Nanobody replacements against a bacterial HMA domain-containing protein

The target was an HMA domain-containing protein from bacteria.

Target sequence: MKSIVLALATALTATAAWAGEQTVIVEVTGLTCPSCPYIAADAIKSLETVQILEVDYDAAAQLARYTVTYDDDVTSAAAVATASDGFGYPGRIVGDDGS

Starting nanobody, numbered sequentially: EVQLVESGGGLVQAGGSLRLFCAASGFTLRDYLTAWLRQAPGKRREWVALIFENGDTDYADSVKDRFTISRDNAKNTVSLQMNSLKPEDTAIYFCARFTFSNNTLWGQGTQVTVSS

This is the structural model for those sequences.
């Protein structure tokens, strides 16, 4: 699988600069079905202030990485990372490049 | 104004058939991933069938070969043909437009009850 729709780091950067906003990458596993990444995304988006900017879904590995923004005054990285756990889709925050 | 409206639910005996419809207004269904999901009493919502923008379809194993999802682009509707219905198919059925980056659009749901 290859990431065709990868580059979207443009129009959203201005909104990502607001106070309290954090960006994390959440890796979610257990995605054994084609609708699973969408259901997991729904769970993540159910948290207040949370937005998904980008998704990299690897069906063969049964995982997806979600680029997520949230207001850390309202929610937390831990809440975002575990939002889909209760649906059977374990999640964790991943450090990618450390930038 | 965008919305999805389900119809066609009802009471049916086991072994029977039922066809659900999902009508979209305010947007073109062909441009989006559309799915049917269901939620039985006391259970979590589960996916049933989906149809991709390009017309490809996929089904949950529990309904494969019994249910058929299709899209009528001229009528801007998605339908779910349900054959060989079983009591465990009893649920509220929802039509949804999925995206990763924007709000999922849900219909209000339509009740399907399969009696034995």
């Amino acid at each position: 699988m290859k990431s065709i729709v990868l580059a979207l780091a443009t129009a959203l950067t201005a909104t990502a600069a607001w106070a309290g906003e954090q960006t994390v990458i959440v890796e979610v596993t257990g995605l054994t079905c084609p609708s699973c990444p969408y259901i997991a995304a729904d769970a993540i988006k159910s948290l207040e202030t949370v937005q998904i900017l980008e998704v990299d879904y690897d069906a063969a590995a049964q995982l997806a990485r979600y680029t997520v923004t949230y207001d850390d005054d309202v929610t937390s990285a831990a809440a975002v990372a575990t939002a889909s756990d209760g649906f059977g889709y374990p999640g964790r925050i991943v450090g990618d490049d450390g930038s | 104004e965008v919305q999805l409206v389900e119809s066609g639910g009802g009471l049916v005996q086991a072994g029977g058939s039922l066809r659900l419809f999902c009508a979209a207004s305010g947007f073109t269904l062909r441009d989006y991933l559309t799915a049917w999901l269901r939620q039985a009493p006391g259970k979590r919502r589960e996916w049933v069938a989906l149809i991709f923008e390009n017309g490809d379809t996929d089904y949950a194993d529990s309904v494969k070969d019994r249910f058929t999802i299709s899209r009528d682009n001229a009528k801007n509707t998605v339908s779910l043909q349900m054959n060989s219905l079983k009591p465990e198919d009893t649920a509220i059925y929802f039509c949804a437009r999925f995206t990763f980056s924007n709000n999922t659009l849900w219909g209000q749901g339509t009740q399907v009850t399969v009696s034995s």

All structures and effects on binding came from computation, and none was measured.

1. The first design combined T99→Y and T104→Q in the nanobody's CDR3. T99 had made a backbone hydrogen bond to target K45, and T104 a hydrogen bond to target D42. Predicted affinity was lower, so the starting nanobody remained the template, the best design so far. No reliable pose emerged, and the two effects could not be separated here.

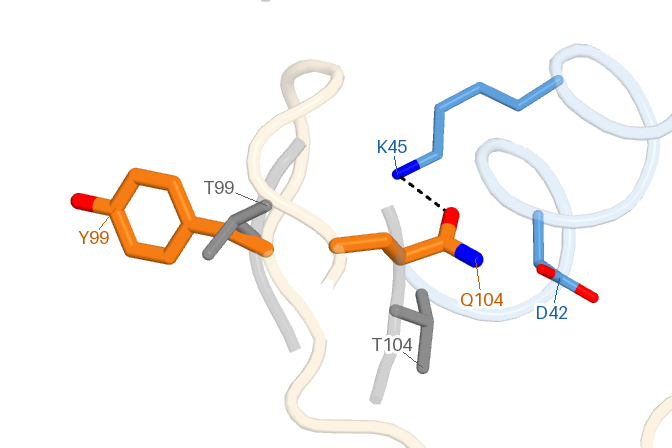
T99→Y and T104→Q near target D42 and K45, with old side chains gray, new ones orange and target residues blue. Throughout, dashed lines are the polar contacts of just the one model drawn; the text goes by what most predictions agree on, which may be fewer bonds.

2. F98→L removed a CDR3 ring that lay against Y38 and I39 on a target helix. The replacement was predicted to be harmful and was dropped. The complex could not be modelled confidently, though leucine may have fitted that hydrophobic patch less well.

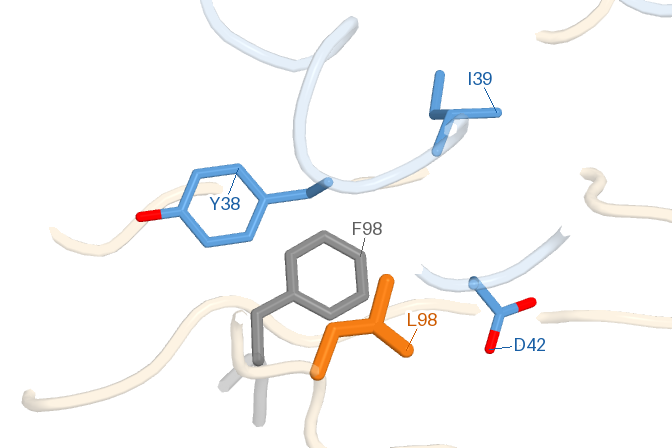
F98→L beside target Y38, I39 and D42.

3. T99→Y was tried alone, at the CDR3 position with a backbone hydrogen bond to target K45. Predicted affinity was lower than the template's. The pose was uncertain, but a large ring in place of compact, β-branched threonine may have disturbed the loop.

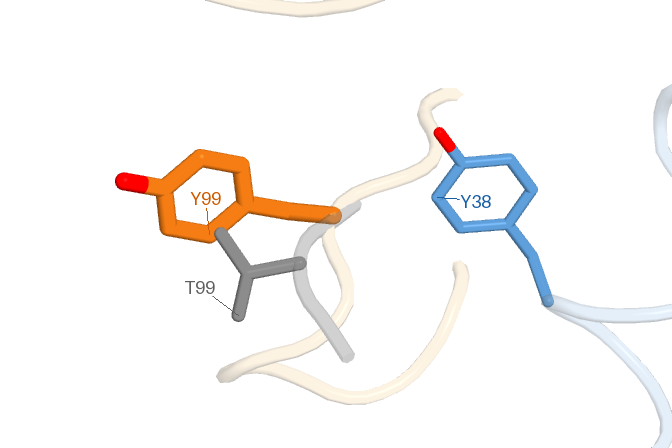
T99→Y next to target Y38.

4. In CDR2, D58→Y replaced a small acidic residue that rested on target P34. This was predicted to be harmful. With no dependable pose, the contacts offered no explanation.

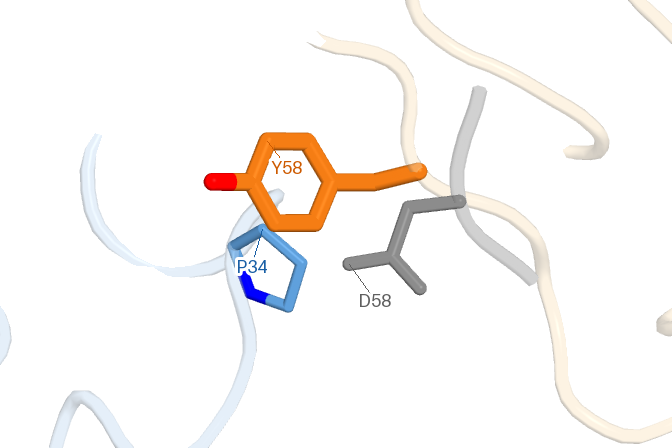
D58→Y near target P34.

5. This design paired L50→F in CDR2 with S101→T in CDR3. L50 had contacted target P34 and S35, while S101 only grazed target I52. Predicted affinity was higher, and the pair entered the template. The pose shifted: F50 met target S35, Y38 and I39, and T101 brushed target K45, I52 and L53. Nanobody F52 gained contacts with target S35 and Y38, and nanobody D58 traded its contact with P34 for a hydrogen bond to S35. Nanobody W47 and F100 lost touch with target S35 and Y66, respectively. Better seating of CDR2 on the helix probably helped, although neither replacement was tested alone.

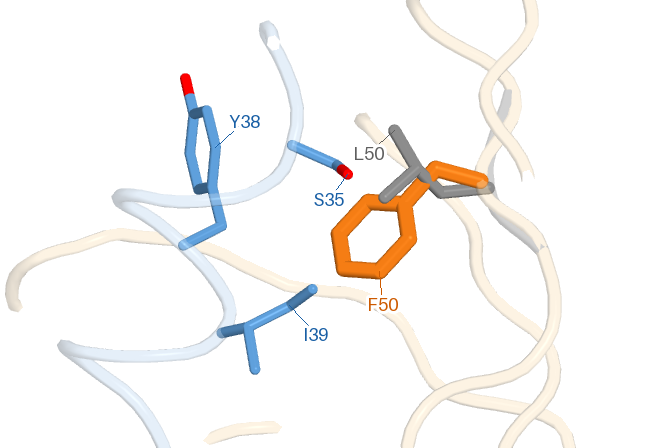
L50→F with target S35, Y38 and I39, the old binder superimposed on the new pose.

6. F52→D put a carboxylate in place of the CDR2 ring covering target P34, S35 and Y38. Predicted affinity came out lower, and F52 stayed. No trustworthy pose was found, but a short, charged side chain was presumably a poor partner for proline and tyrosine rings.

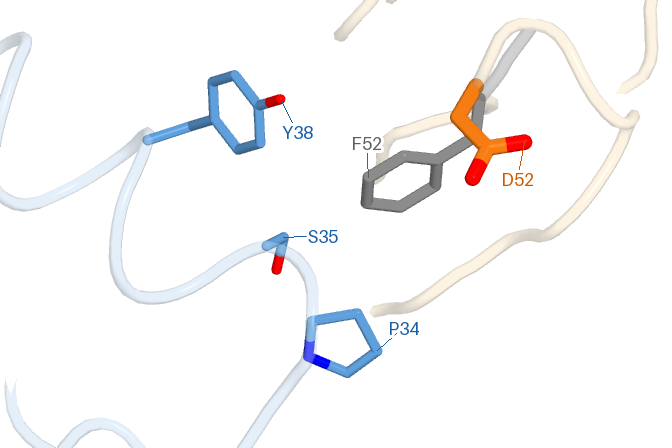
F52→D with target P34, S35 and Y38, the variant superimposed on the earlier design's pose.

7. T104→F enlarged a CDR3 residue that, in this template, only skimmed target K45. The replacement was predicted to be harmful. The ring's placement was unresolved, but it may have been too bulky and nonpolar for a site near target D42 and K45.

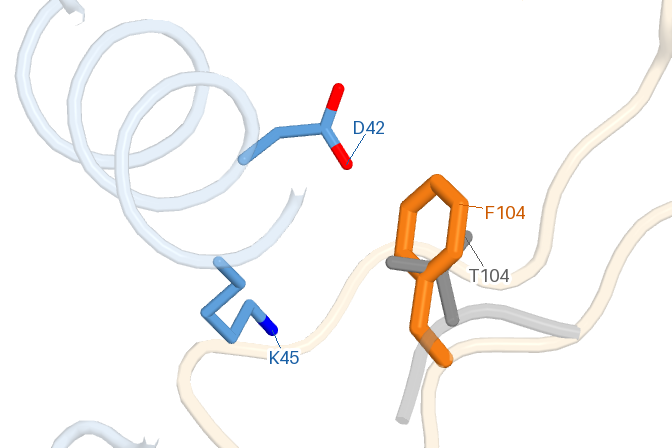
T104→F near target D42 and K45, the variant overlaid on the earlier design's pose.

8. N102→E added a negative charge to CDR3, where asparagine had made only marginal contact with target K45. It was predicted to be helpful and was carried forward. E102 formed a backbone hydrogen bond with that lysine, and attraction between the opposite charges may have helped settle the loop.

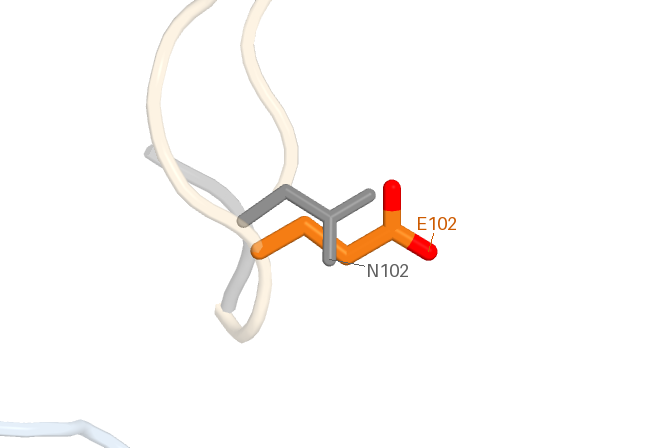
N102→E, with no target residue close enough to be drawn.

9. F98→V shrank a CDR3 residue that by now made just a glancing contact with target D42. Predicted affinity was higher, so V98 joined the template. Valine nestled against target Y38. Leucine had been unfavorable here in design 2, but that was before the pose shifted, when F98 still lay against the helix. The ring may since have become dispensable, or valine's β-branched shape may have fitted better than leucine's.

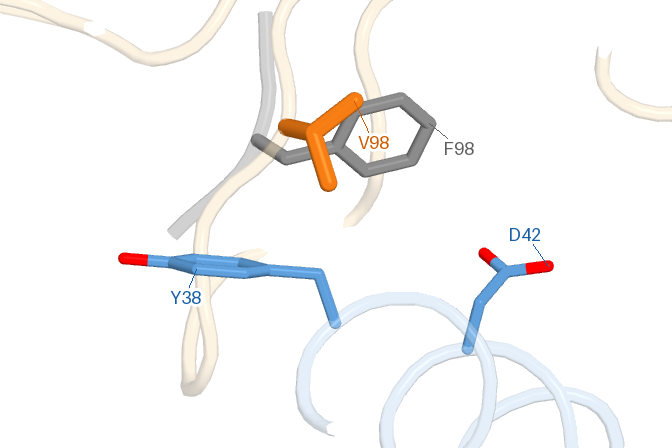
F98→V beside target Y38 and D42.

10. F100→L changed the CDR3 residue that sat against target P37, Y38 and V55 and made a backbone hydrogen bond to K45. The design had lower predicted affinity. Leucine kept those packing partners but lacked the hydrogen bond, suggesting that the ring both filled the patch and positioned the backbone.

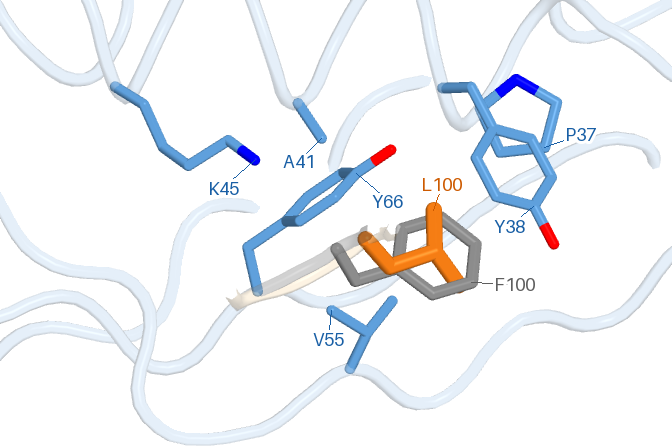
F100→L among target P37, Y38, A41, K45, V55 and Y66.

11. F100→L was next combined with E102→D. Both old CDR3 residues had backbone hydrogen bonds to target K45, and F100 also covered target P37, Y38 and V55. Predicted affinity was far lower than the template's. L100 again kept the packing without the bond, while D102 retained its own bond. Since the drop exceeded that for F100→L alone, shortening the acid apparently cost something, perhaps by placing its charge less well.

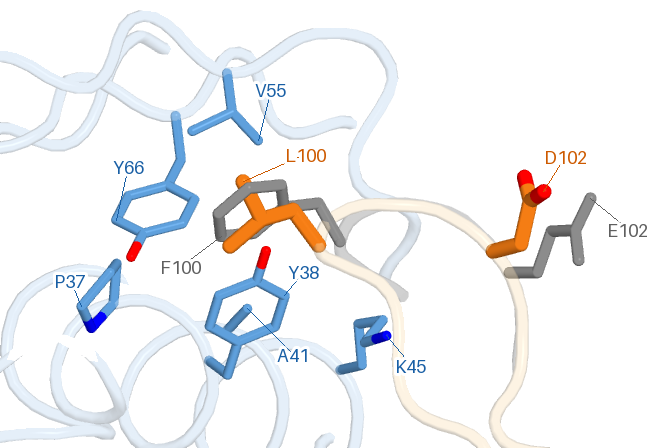
F100→L and E102→D with target P37, Y38, A41, K45, V55 and Y66.

12. N103→P introduced proline at a CDR3 position with no stable target contact. It was predicted to be harmless but brought no clear gain, so the template kept N103. Proline made no lasting contact either, and the loop seemed to tolerate its rigidity.

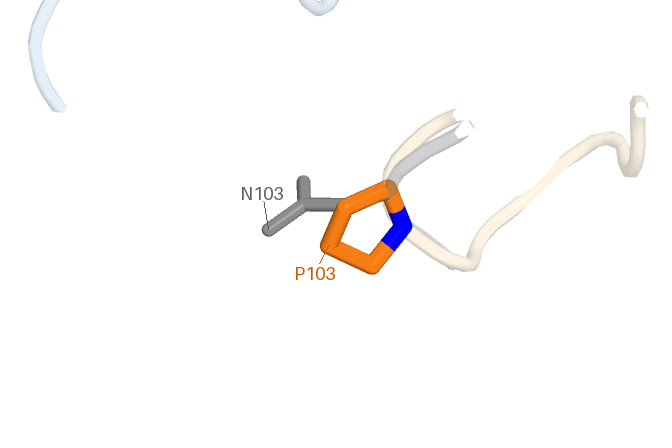
N103→P, with no target residue near enough to show.

13. F50→G in CDR2 came together with T101→I in CDR3. F50 had leaned on target S35 and I39, and T101 on target I52. The pair was predicted to be harmful. G50 had no stable contact, whereas I101 reached both I52 and L53 on a target strand. Nanobody W47 gained target S35 but lost D42, and nanobody D58 regained target P34. Losing the ring plausibly outweighed the added contacts, but neither replacement was isolated.

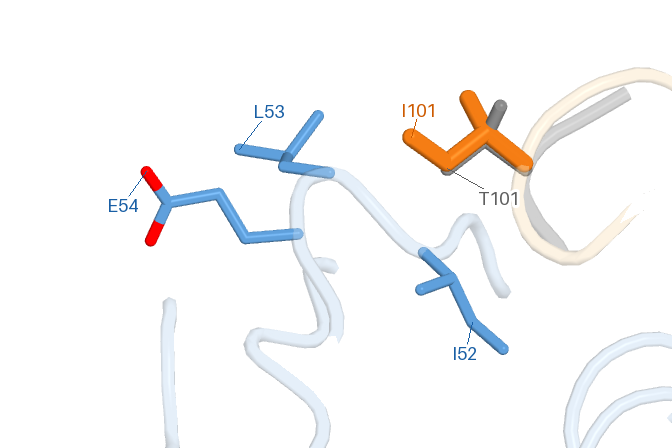
T101→I beside target I52, L53 and E54.

14. T99→W placed an indole at the CDR3 position with a backbone hydrogen bond to target K45. Predicted affinity was much lower. The bond survived and nanobody F100 even gained target Y66, so the contacts did not explain the loss. Together with the tyrosine result, it suggested that this position accommodated large aromatics poorly.

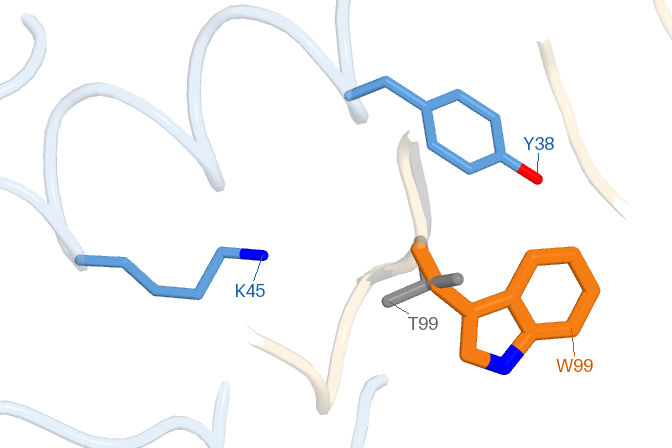
T99→W near target Y38 and K45.

15. In CDR1, L29→S replaced a leucine that had no persistent contact with the target. This was predicted to be harmful. Serine made no such contact either, so the cause was probably indirect, perhaps a loss of hydrophobic support within the nanobody.

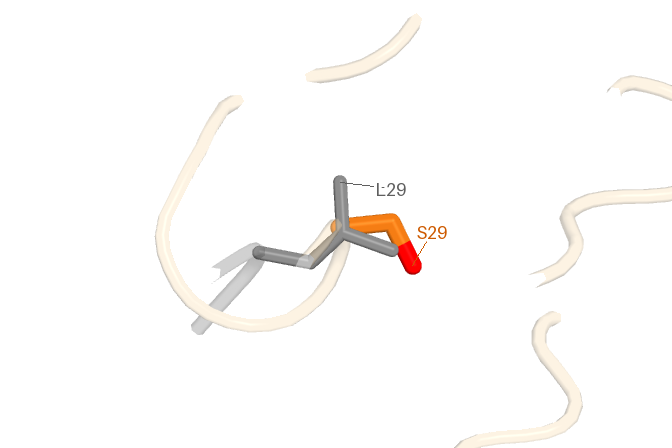
L29→S, with no target residue within drawing distance.

16. E53→K reversed a CDR2 charge with no stable target contact, while T99→W altered the CDR3 residue hydrogen-bonded to target K45. Together they were predicted to be very harmful. K53 found no steady partner, W99 kept the backbone bond, and nanobody F100 picked up target Y66. T99→W alone had caused a large drop, so the effect of E53→K remained unclear.

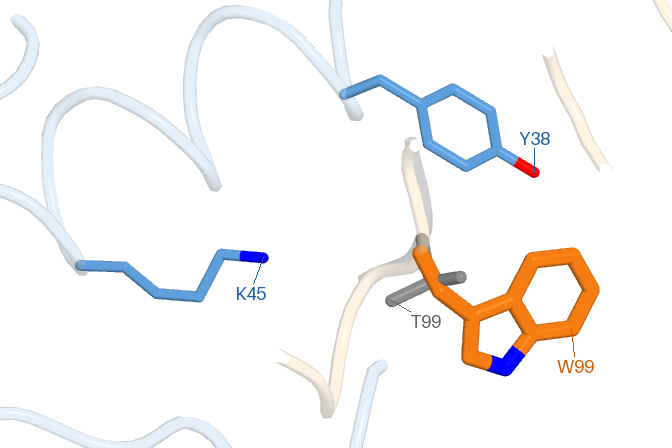
T99→W with target Y38 and K45.

17. F50→W enlarged the CDR2 ring lying against target S35 and I39. Predicted affinity was lower, and F50 was retained. Tryptophan touched the same residues, but nanobody D58 lost its hydrogen bond to the backbone of target S35, possibly because the larger ring crowded it.

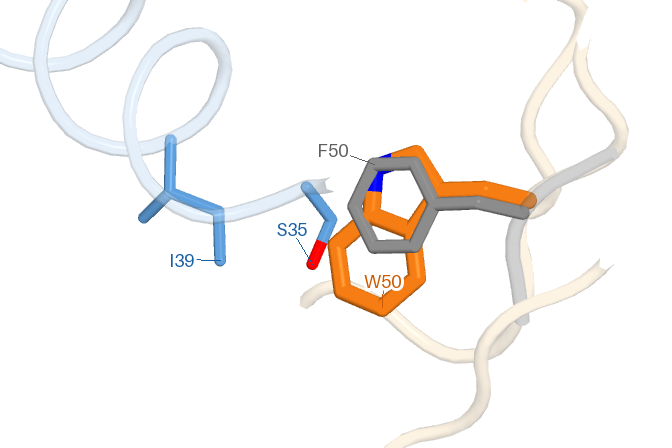
F50→W beside target S35 and I39.

The best design carried L50→F, F98→V, S101→T and N102→E. Its predicted affinity was far higher than the starting nanobody's, and its interface was modelled with moderate confidence.

Final sequence: EVQLVESGGGLVQAGGSLRLFCAASGFTLRDYLTAWLRQAPGKRREWVAFIFENGDTDYADSVKDRFTISRDNAKNTVSLQMNSLKPEDTAIYFCARVTFTENTLWGQGTQVTVSS

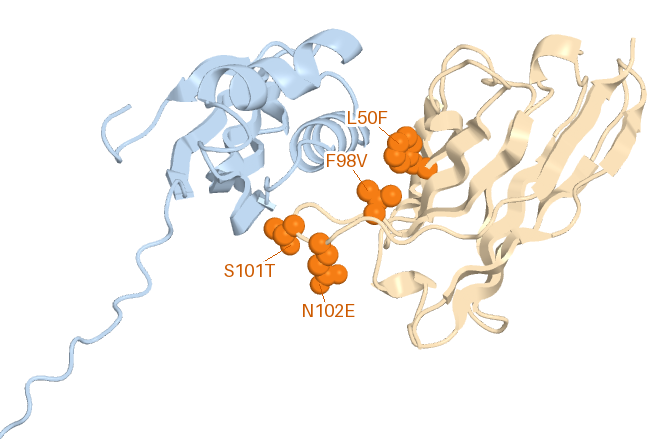
The final complex, with the target pale blue, the nanobody pale orange and side chains that differ from the start as orange spheres.

The predictions favored hydrophobic cover for the target's surface from P34 to I39. Phenylalanine was the preferred residue among those tried at nanobody positions 50, 52 and 100, with F100 also reaching target V55. In the shifted pose, compact V98 suited target Y38. Nanobody L33, W47 and R44 contacted target Y38, I39/D42 and F87, respectively, but were never varied.

Around that patch, the predictions favored polar partners: nanobody D58 for target S35, T104 for target D42, and backbone hydrogen bonds from T99, F100 and E102 to target K45. Glutamate was preferred to asparagine at nanobody position 102, and apparently to aspartate. The predictions argued against aromatics at nanobody positions 58, 104 and especially 99, and against tryptophan at 50, aspartate at 52, leucine at 100 and serine at 29.